# Editing a helical minibinder against Glossina peroxisomal membrane protein 2

The starting design is a two-helix minibinder with a short N-terminal loop, modelled against peroxisomal membrane protein 2 from Glossina.

Target sequence: MSLSKPLYSLFGVYFEQLFSHPIRTKSITNSVLAASANYASQRIDGQKVVNQQSVVAYALFGLLFGGSVPHYFYQAIEWLFRHDFKYRKFVQFISERLVYTPIYQALCLYILSLFESNSHDIALKSAEKLYWPLLKANWQYFTFFVWLNVYYVPPMLREFFTTIVAFMWMTYIARKRRRFQENQAVNSKSKPN

Starting binder: QPGDSKRDYAEMFIEYLRFMIKEVEEEIKELEESGGDEEELKELKEELKRLKEKLKKVLELSQ

Predicted starting complex, target first:
């Protein structure tokens, strides 16, 4: 143990918190993750002045939904498939891809728009317009990486692999949503009375 | 995301603890072979005891 000792101590604190208090630990982690991804997306898009309301909206979404929703989903999955069987991992993988991800993506698109102070009608419109393209991209992007994570990544490293992949995805979502919002602003200005 | 079950979180923490126990055991062995500081050896052995107790507790709680 040498220069890596502080790093392994941080792993220990995080894993213990994750085991003992999963909802609050994931909520804080995903709040920081979502906020950071939004900030990074704004820097990638070359914005000189960061839209702090948008960053806070992403942080709030991660805090409220980023730990609780996956915790209860996997609690339900573990109860439903409580008997070990040959294809249990595969069934859980398919359940996450076909059930959890569509639901969570819809929640994300709608709620983030509300937290950015858009009306219900605007939030619903943005969710409807962005839902299928982003879900399809999620399936193309994540299926390979989620499969790698489940079958090949050691348990100790799975959380970090997931965090990196999620950060990249959340940055992409933030950029796509911003592009949509900019297009809506242009269309509103060109519309005659 | 896959990997967010309670079983997965327990698995992560157990693997971490087993890794740390192994590292501390190797550090104790190296210190004993070099005729090292008695105080440092005592600290490492106490750390090993804490890690083993924590692993036992986590294994009992993760059913």
């Amino acid at each position: 143990m040498s220069l890596s000792k502080p790093l392994y101590s941080l792993f220990g604190v995080y894993f213990e918190q994750l085991f003992s208090h999963p909802i609050r630990t994931k909520s804080i982690t995903n709040s920081v993750l979502a906020a950071s991804a939004n900030y990074a997306s704004q820097r990638i898009d070359g914005q000189k002045v960061v839209n702090q309301q948008s960053v806070v909206a992403y942080a709030l979404f991660g805090l409220l939904f980023g730990g609780s929703v996956p915790h209860y989903f996997y609690q339900a999955i573990e109860w439903l498939f409580r008997h070990d069987f040959k294809y249990r991992k595969f069934v859980q993988f398919i359940s996450e891809r076909l059930v959890y991800t569509p639901i969570y993506q819809a929640l994300c698109l709608y709620i983030l728009s509300l937290f950015e102070s858009n009306s219900h009608d605007i939030a619903l419109k943005s969710a409807e317009k962005l839902y299928w393209p982003l879900l399809k991209a999620n399936w193309q992007y994540f299926t390979f990486f989620v499969w790698l994570n489940v079958y090949y990544v050691p348990p100790m490293l799975r959380e970090f692999f997931t965090t990196i992949v999620a950060f990249m995805w959340m940055t992409y979502i933030a950029r796509k949503r911003r592009r949509f919002q900019e297009n809506q602003a242009v269309n509103s200005k060109s519309k005659p009375n | 995301q896959p990997g967010d079950s309670k079983r997965d979180y327990a698995e992560m923490f157990i693997e971490y603890l087993r890794f740390m126990i192994k590292e501390v055991e190797e550090e104790i062995k190296e210190l004993e072979e070099s005729g090292g500081d008695e105080e440092e050896l005592k600290e490492l052995k106490e750390e090993l005891k804490r890690l083993k107790e924590k692993l036992k507790k986590v294994l009992e709680l993760s059913q």

The binder's first helix lays A10, M12, F13, Y16, F19 and M20 against a largely hydrophobic surface that includes target Y8, F15 and F19. Its loop reaches target K26, Y74 and E78, while its second helix contacts target E16 and F19. All structures and effects on binding described here are computed, not measured. Each variant is made from, and compared with, the best design so far, called the working design.

## 1. P2L + R7S + D8E + M20A

Predicted binding is reduced by P2L + R7S + D8E + M20A. In the binder, A20 no longer reaches target Y8, and S7 loses arginine's salt bridge to target D84. L2 trades packing on target E96 for F93, and E8 pairs with target K89. The losses may outweigh these gains, but no edit is isolated.

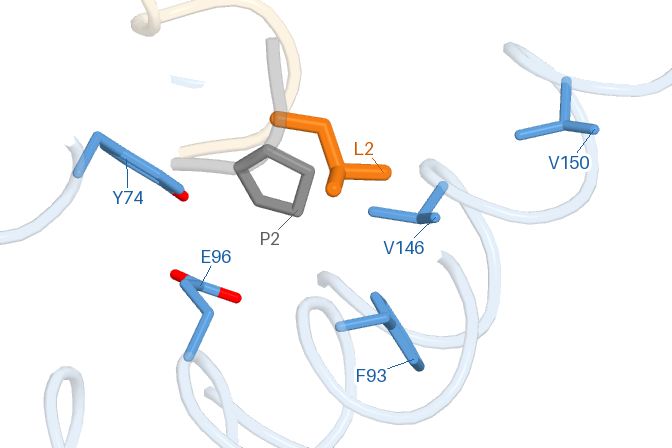
P2L near target F93, E96 and V146, with the old side chain gray, the new one orange and target residues blue. Dashes in these pictures mark polar contacts in a single prediction; only those that persist from model to model count as bonds in the text.

## 2. D8E

With D8E alone, the binder is less likely to bind, by the model. Neither acid at this first-helix position holds a steady target contact. Binder R7 loses its backbone hydrogen bond to target E78, so the cost may be indirect.

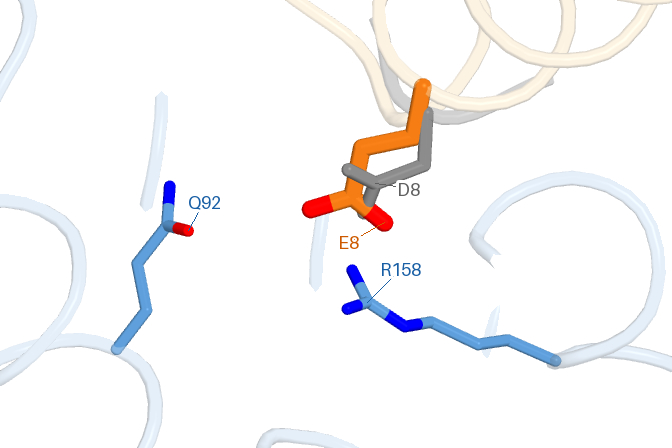
D8E with target Q92 and R158.

## 3. M12Q

M12Q leaves predicted binding essentially unchanged and is not kept. The binder's methionine packs against target F15 and E159, whereas the polar glutamine only grazes them and P155. Close packing here appears dispensable.

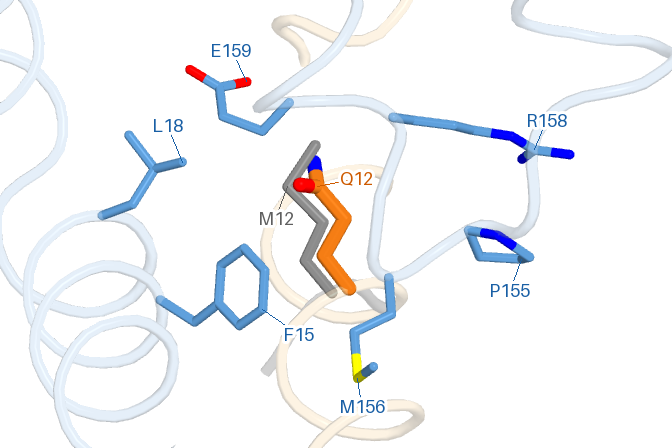
M12Q beside target F15, P155 and E159.

## 4. S5I + F13Q

S5I + F13Q sharply reduces predicted binding, and the model cannot place the binder with confidence. Isoleucine lacks the hydroxyl that binder S5 offers target E78, and glutamine removes the ring that binder F13 sets against target F15, E16 and F19. Either loss could be responsible.

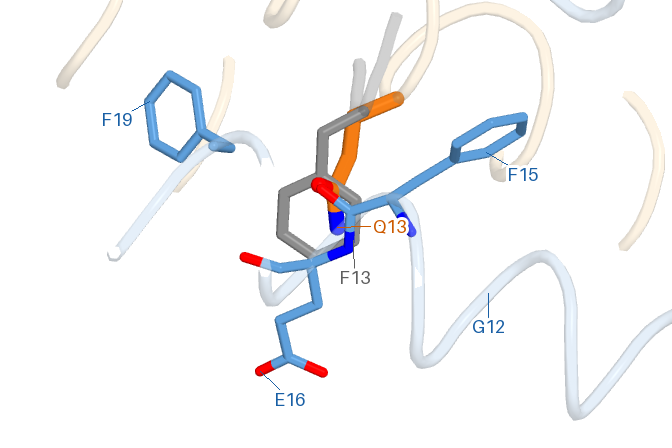
F13Q beside target F15, E16 and F19.

## 5. D4N + K6E + M12K + F13N

By the model, D4N + K6E + M12K + F13N is far less likely to bind. No reliable arrangement emerges. The edits neutralize the binder's partner for target K26, reverse a charge near target E78, and put polar groups against target F15. Losing binder F13 is again a plausible, unproven cause.

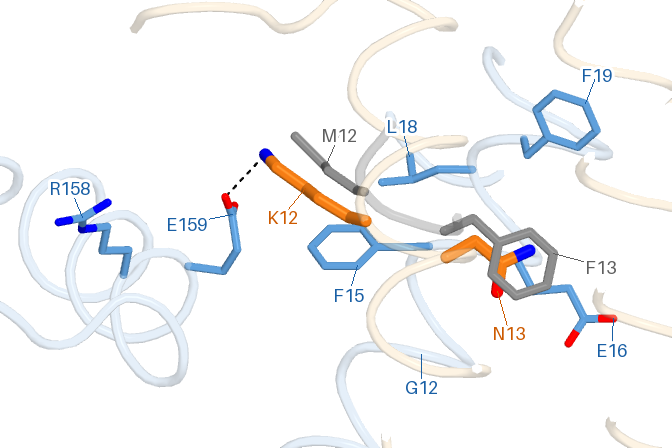
F13N and M12K near target F15, F19 and E159.

## 6. Y16E

Y16E reduces predicted binding. The binder's tyrosine lies against target Y8, F11, G12, F15 and M156 and hydrogen-bonds to the Y8 backbone. Glutamate keeps most of these neighbours and bonds to the target G12 backbone instead, but loses Y8. A charged group probably suits this nonpolar patch less well than a broad ring.

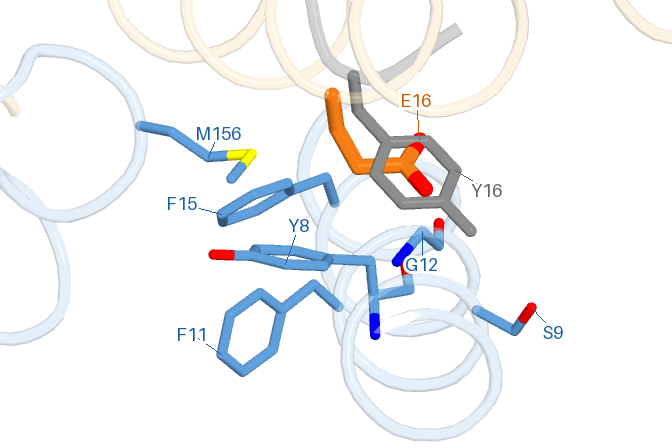
Y16E among target Y8, F11, G12, F15 and M156.

## 7. D8E + Y9N

Predicted binding improves with D8E + Y9N, which becomes the working design. Binder Y9 packs on target L18, P22 and K26; the smaller asparagine retains only L18 and hydrogen-bonds to its backbone. Binder D4 also loses its salt bridge to target K26 and its proximity to the like-charged target E159. Since D8E alone is unfavorable and E8 still has no steady contact, Y9N probably supplies the gain.

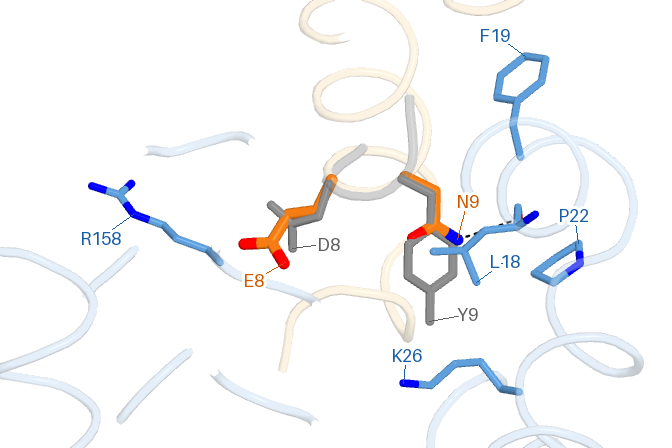
Y9N and D8E with target L18, P22 and K26.

## 8. D4S

D4S makes the binder more likely to bind, by the model, and is carried forward. The loop aspartate packs on target P70 and Y74, while serine only brushes its surroundings. Binder Q1 shifts its backbone hydrogen bond from target Y74 to Y100 and packs on Y104, and binder S5 gains packing on target E78. Although binder R7 loses target D84, the loop may settle better overall.

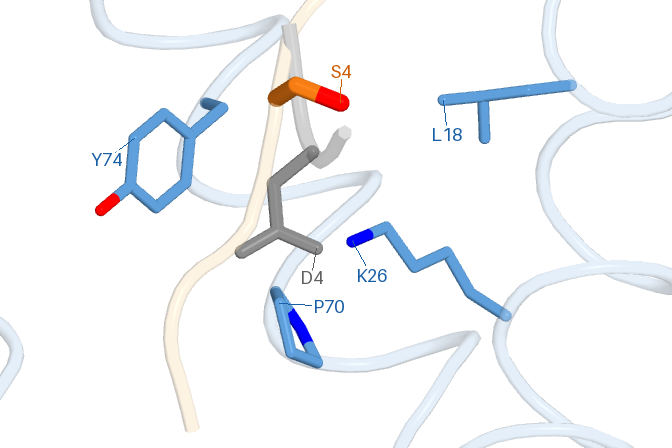
D4S near target K26, P70 and Y74.

## 9. P2H + K6D + E23Y + K29R

P2H + K6D + E23Y + K29R improves predicted binding, and all are adopted. Binder Y23 packs on target K5 and Y8, where glutamate reached M1, and binder E47 gains a salt bridge to target K5. Binder D6 gives up target H71 but adds a side-chain hydrogen bond to Q75. H2 keeps target T162 and loses A166, while R29 makes no steady contact. The new ring and hydrogen bond are plausible contributors, neither tested alone.

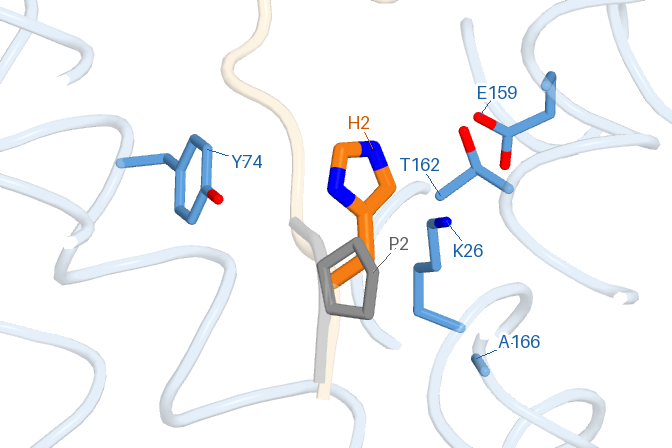
P2H near target T162 and A166.

## 10. S4E

Predicted binding is about the same after S4E, so serine stays. Glutamate forms a salt bridge with target K26 and a backbone hydrogen bond to H71, but approaches the like-charged target E159. These effects may cancel. The result also suggests that the gain from D4S involves more than removing a charge.

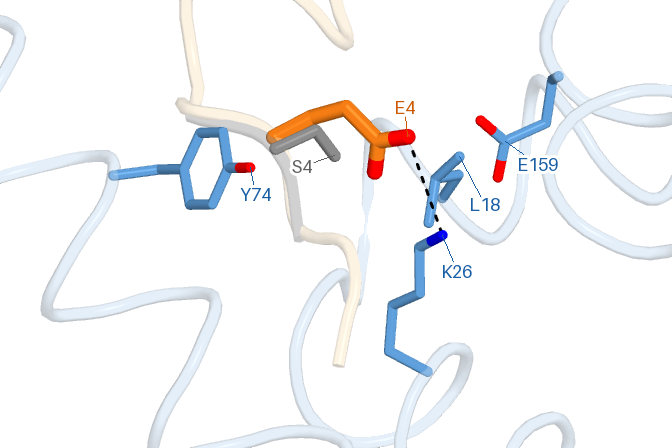
S4E with target K26, Y74 and E159.

## 11. S5K + D6H + Y16M + Y23W

A large fall in predicted binding follows S5K + D6H + Y16M + Y23W. The binder's position becomes uncertain. The edits replace small residues facing target Q75 and both tyrosines that contact target Y8. Methionine lacks the ring and hydroxyl of binder Y16, but its share of the damage is unknown.

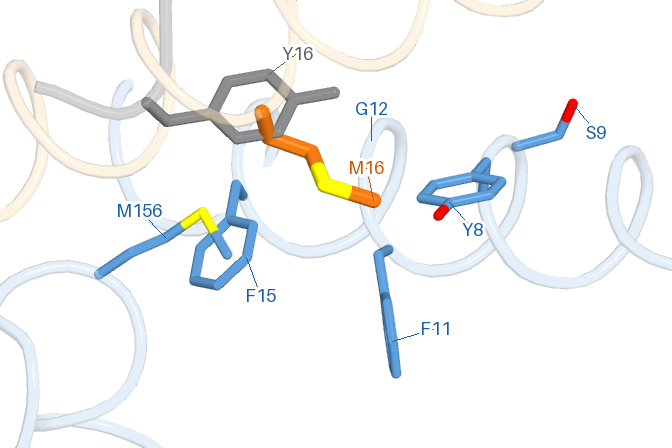
Y16M among target Y8, F11, F15 and M156.

## 12. Q1W + H2E + S4I + S5Y

Q1W + H2E + S4I + S5Y is much less likely to bind, according to the model. The binder shifts: W1 loses target N30, Y100 and Y104, E2 leaves target T162, and I4 finds no steady partner. Y5 retains only target Y74, and binder D6 separates from target Q75. The loop may be unable to accommodate so much added bulk.

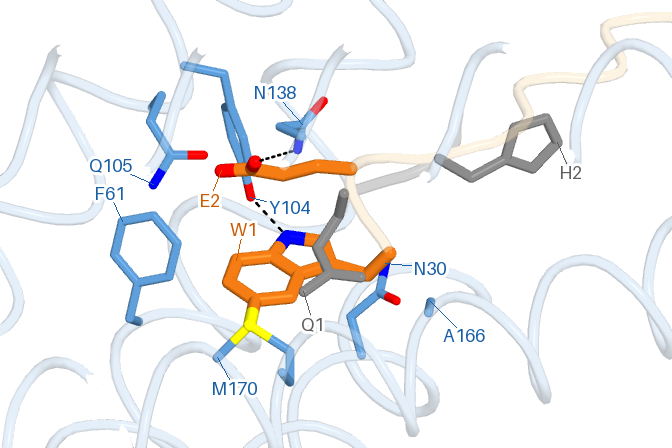
Q1W and H2E with target N30, Y104 and A166.

## 13. S5T + A10I + F13S + L44E

Predicted binding drops steeply with S5T + A10I + F13S + L44E, leaving no dependable model of the complex. Binder A10 and F13 both pack on target F19, so isoleucine could crowd it while serine leaves a gap. Threonine adds a branch in the loop, and glutamate replaces a second-helix leucine that skims target K5. Their separate effects are unresolved.

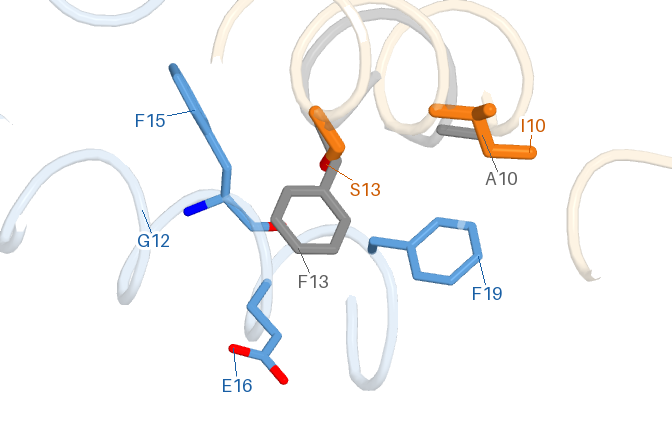
F13S and A10I beside target F15, E16 and F19.

## 14. F19L + L61F

F19L + L61F lowers predicted binding. Binder L19 keeps target M156 but loses Y8, whereas binder F61 packs on target F19 as leucine does. Binder Y23, E27 and E47 also lose contacts with target K5. The ring at binder position 19 may help seat this end of the interface, though L61F could contribute to the loss.

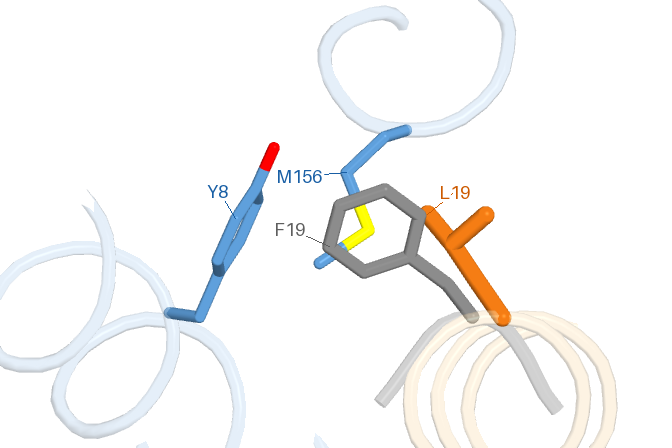
F19L with target Y8 and M156.

## 15. E8T

E8T has no appreciable effect on predicted binding and is set aside. The binder's glutamate only brushes target Y74, and threonine similarly brushes target E78, consistent with a peripheral position.

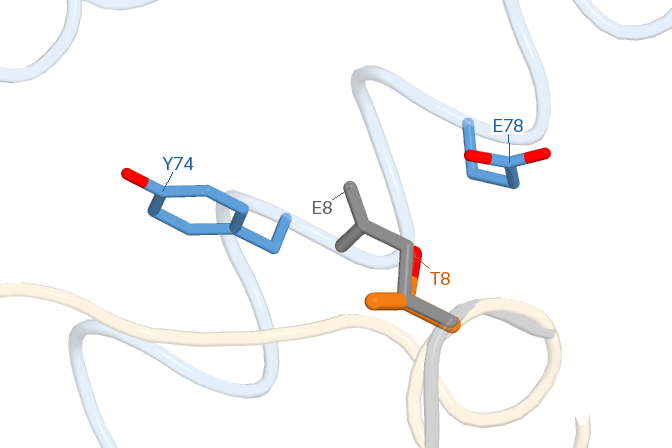
E8T near target Y74 and E78.

## 16. E15D

The model finds E15D about as likely to bind as the working design, which is retained. The shorter acid keeps packing on target P155 and adds both packing and a backbone hydrogen bond at target M156. The contacts do not explain why no gain follows.

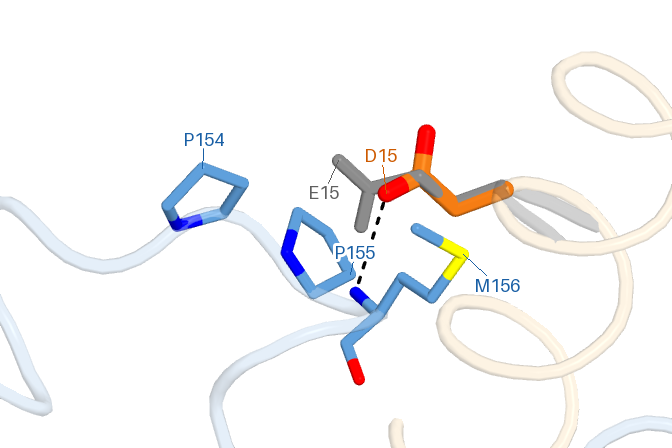
E15D beside target P155 and M156.

## 17. Q1A + S4M + R7S + N9E

Q1A + S4M + R7S + N9E greatly reduces predicted binding. Binder A1 loses target N30, Y100 and Y104, and S7 exchanges a salt bridge to target E78 for a hydrogen bond. Binder E9 pairs with target K26 but forfeits the hydrogen bond to the target L18 backbone. M4 reaches target K26 and E159, yet H2 and D6 lose contacts with target T162 and Q75. Disrupted anchoring of the binder's N-terminus is a likely explanation.

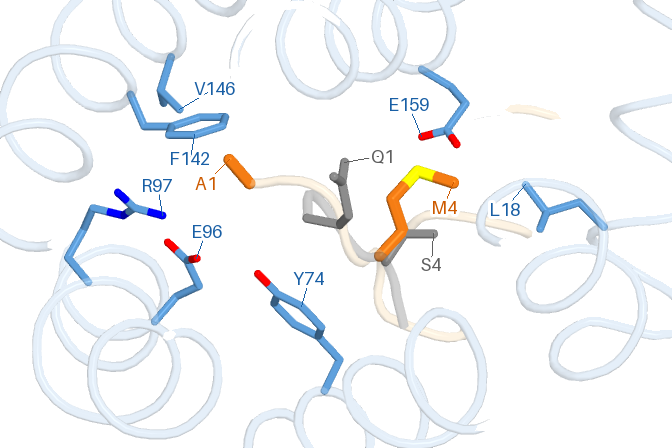
Q1A and S4M near target L18, Y74 and E159, with the old binder laid onto the new pose.

## The final design and what the target favors

The best design is variant 9, which carries P2H + D4S + K6D + D8E + Y9N + E23Y + K29R. By the model, it is far more likely to bind than the starting design, and its interface is confidently predicted.

Final binder: QHGSSDRENAEMFIEYLRFMIKYVEEEIRELEESGGDEEELKELKEELKRLKEKLKKVLELSQ

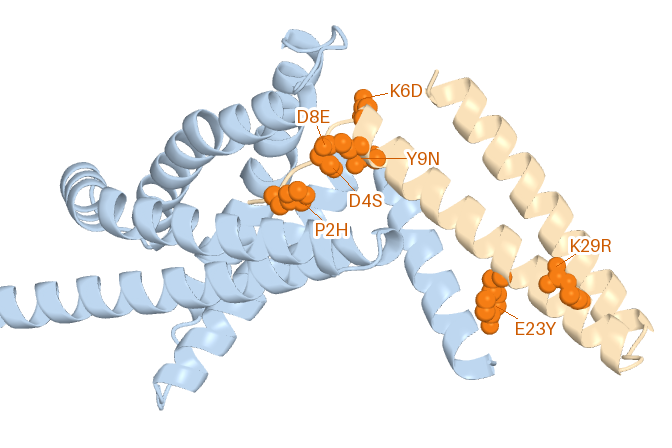
The final complex, with the target pale blue, the binder pale orange and side chains that differ from the start as orange spheres.

The predictions favor an aromatic face on the binder's first helix: F13 against target F15 and F19, and Y16, F19 and Y23 around target Y8. Only Y16 is tested alone; support for the others comes from combined edits. Acidic binder residues E27 and E47 complement target K5, and binder K54 pairs with target E16.

Toward the N-terminus, the model favors polar side chains: binder Q1 at target Y100 and Y104, a small S5 and D6 at target Q75, R7 at target E78, and N9 at the target L18 backbone. Binder positions 4, 8, 12 and 15 tolerate some substitutions, and extra contacts there need not improve predicted binding. The changes to avoid are an acid at binder position 16 and, less certainly, polar replacements for F13, a smaller residue at position 19, and several bulky additions to the loop.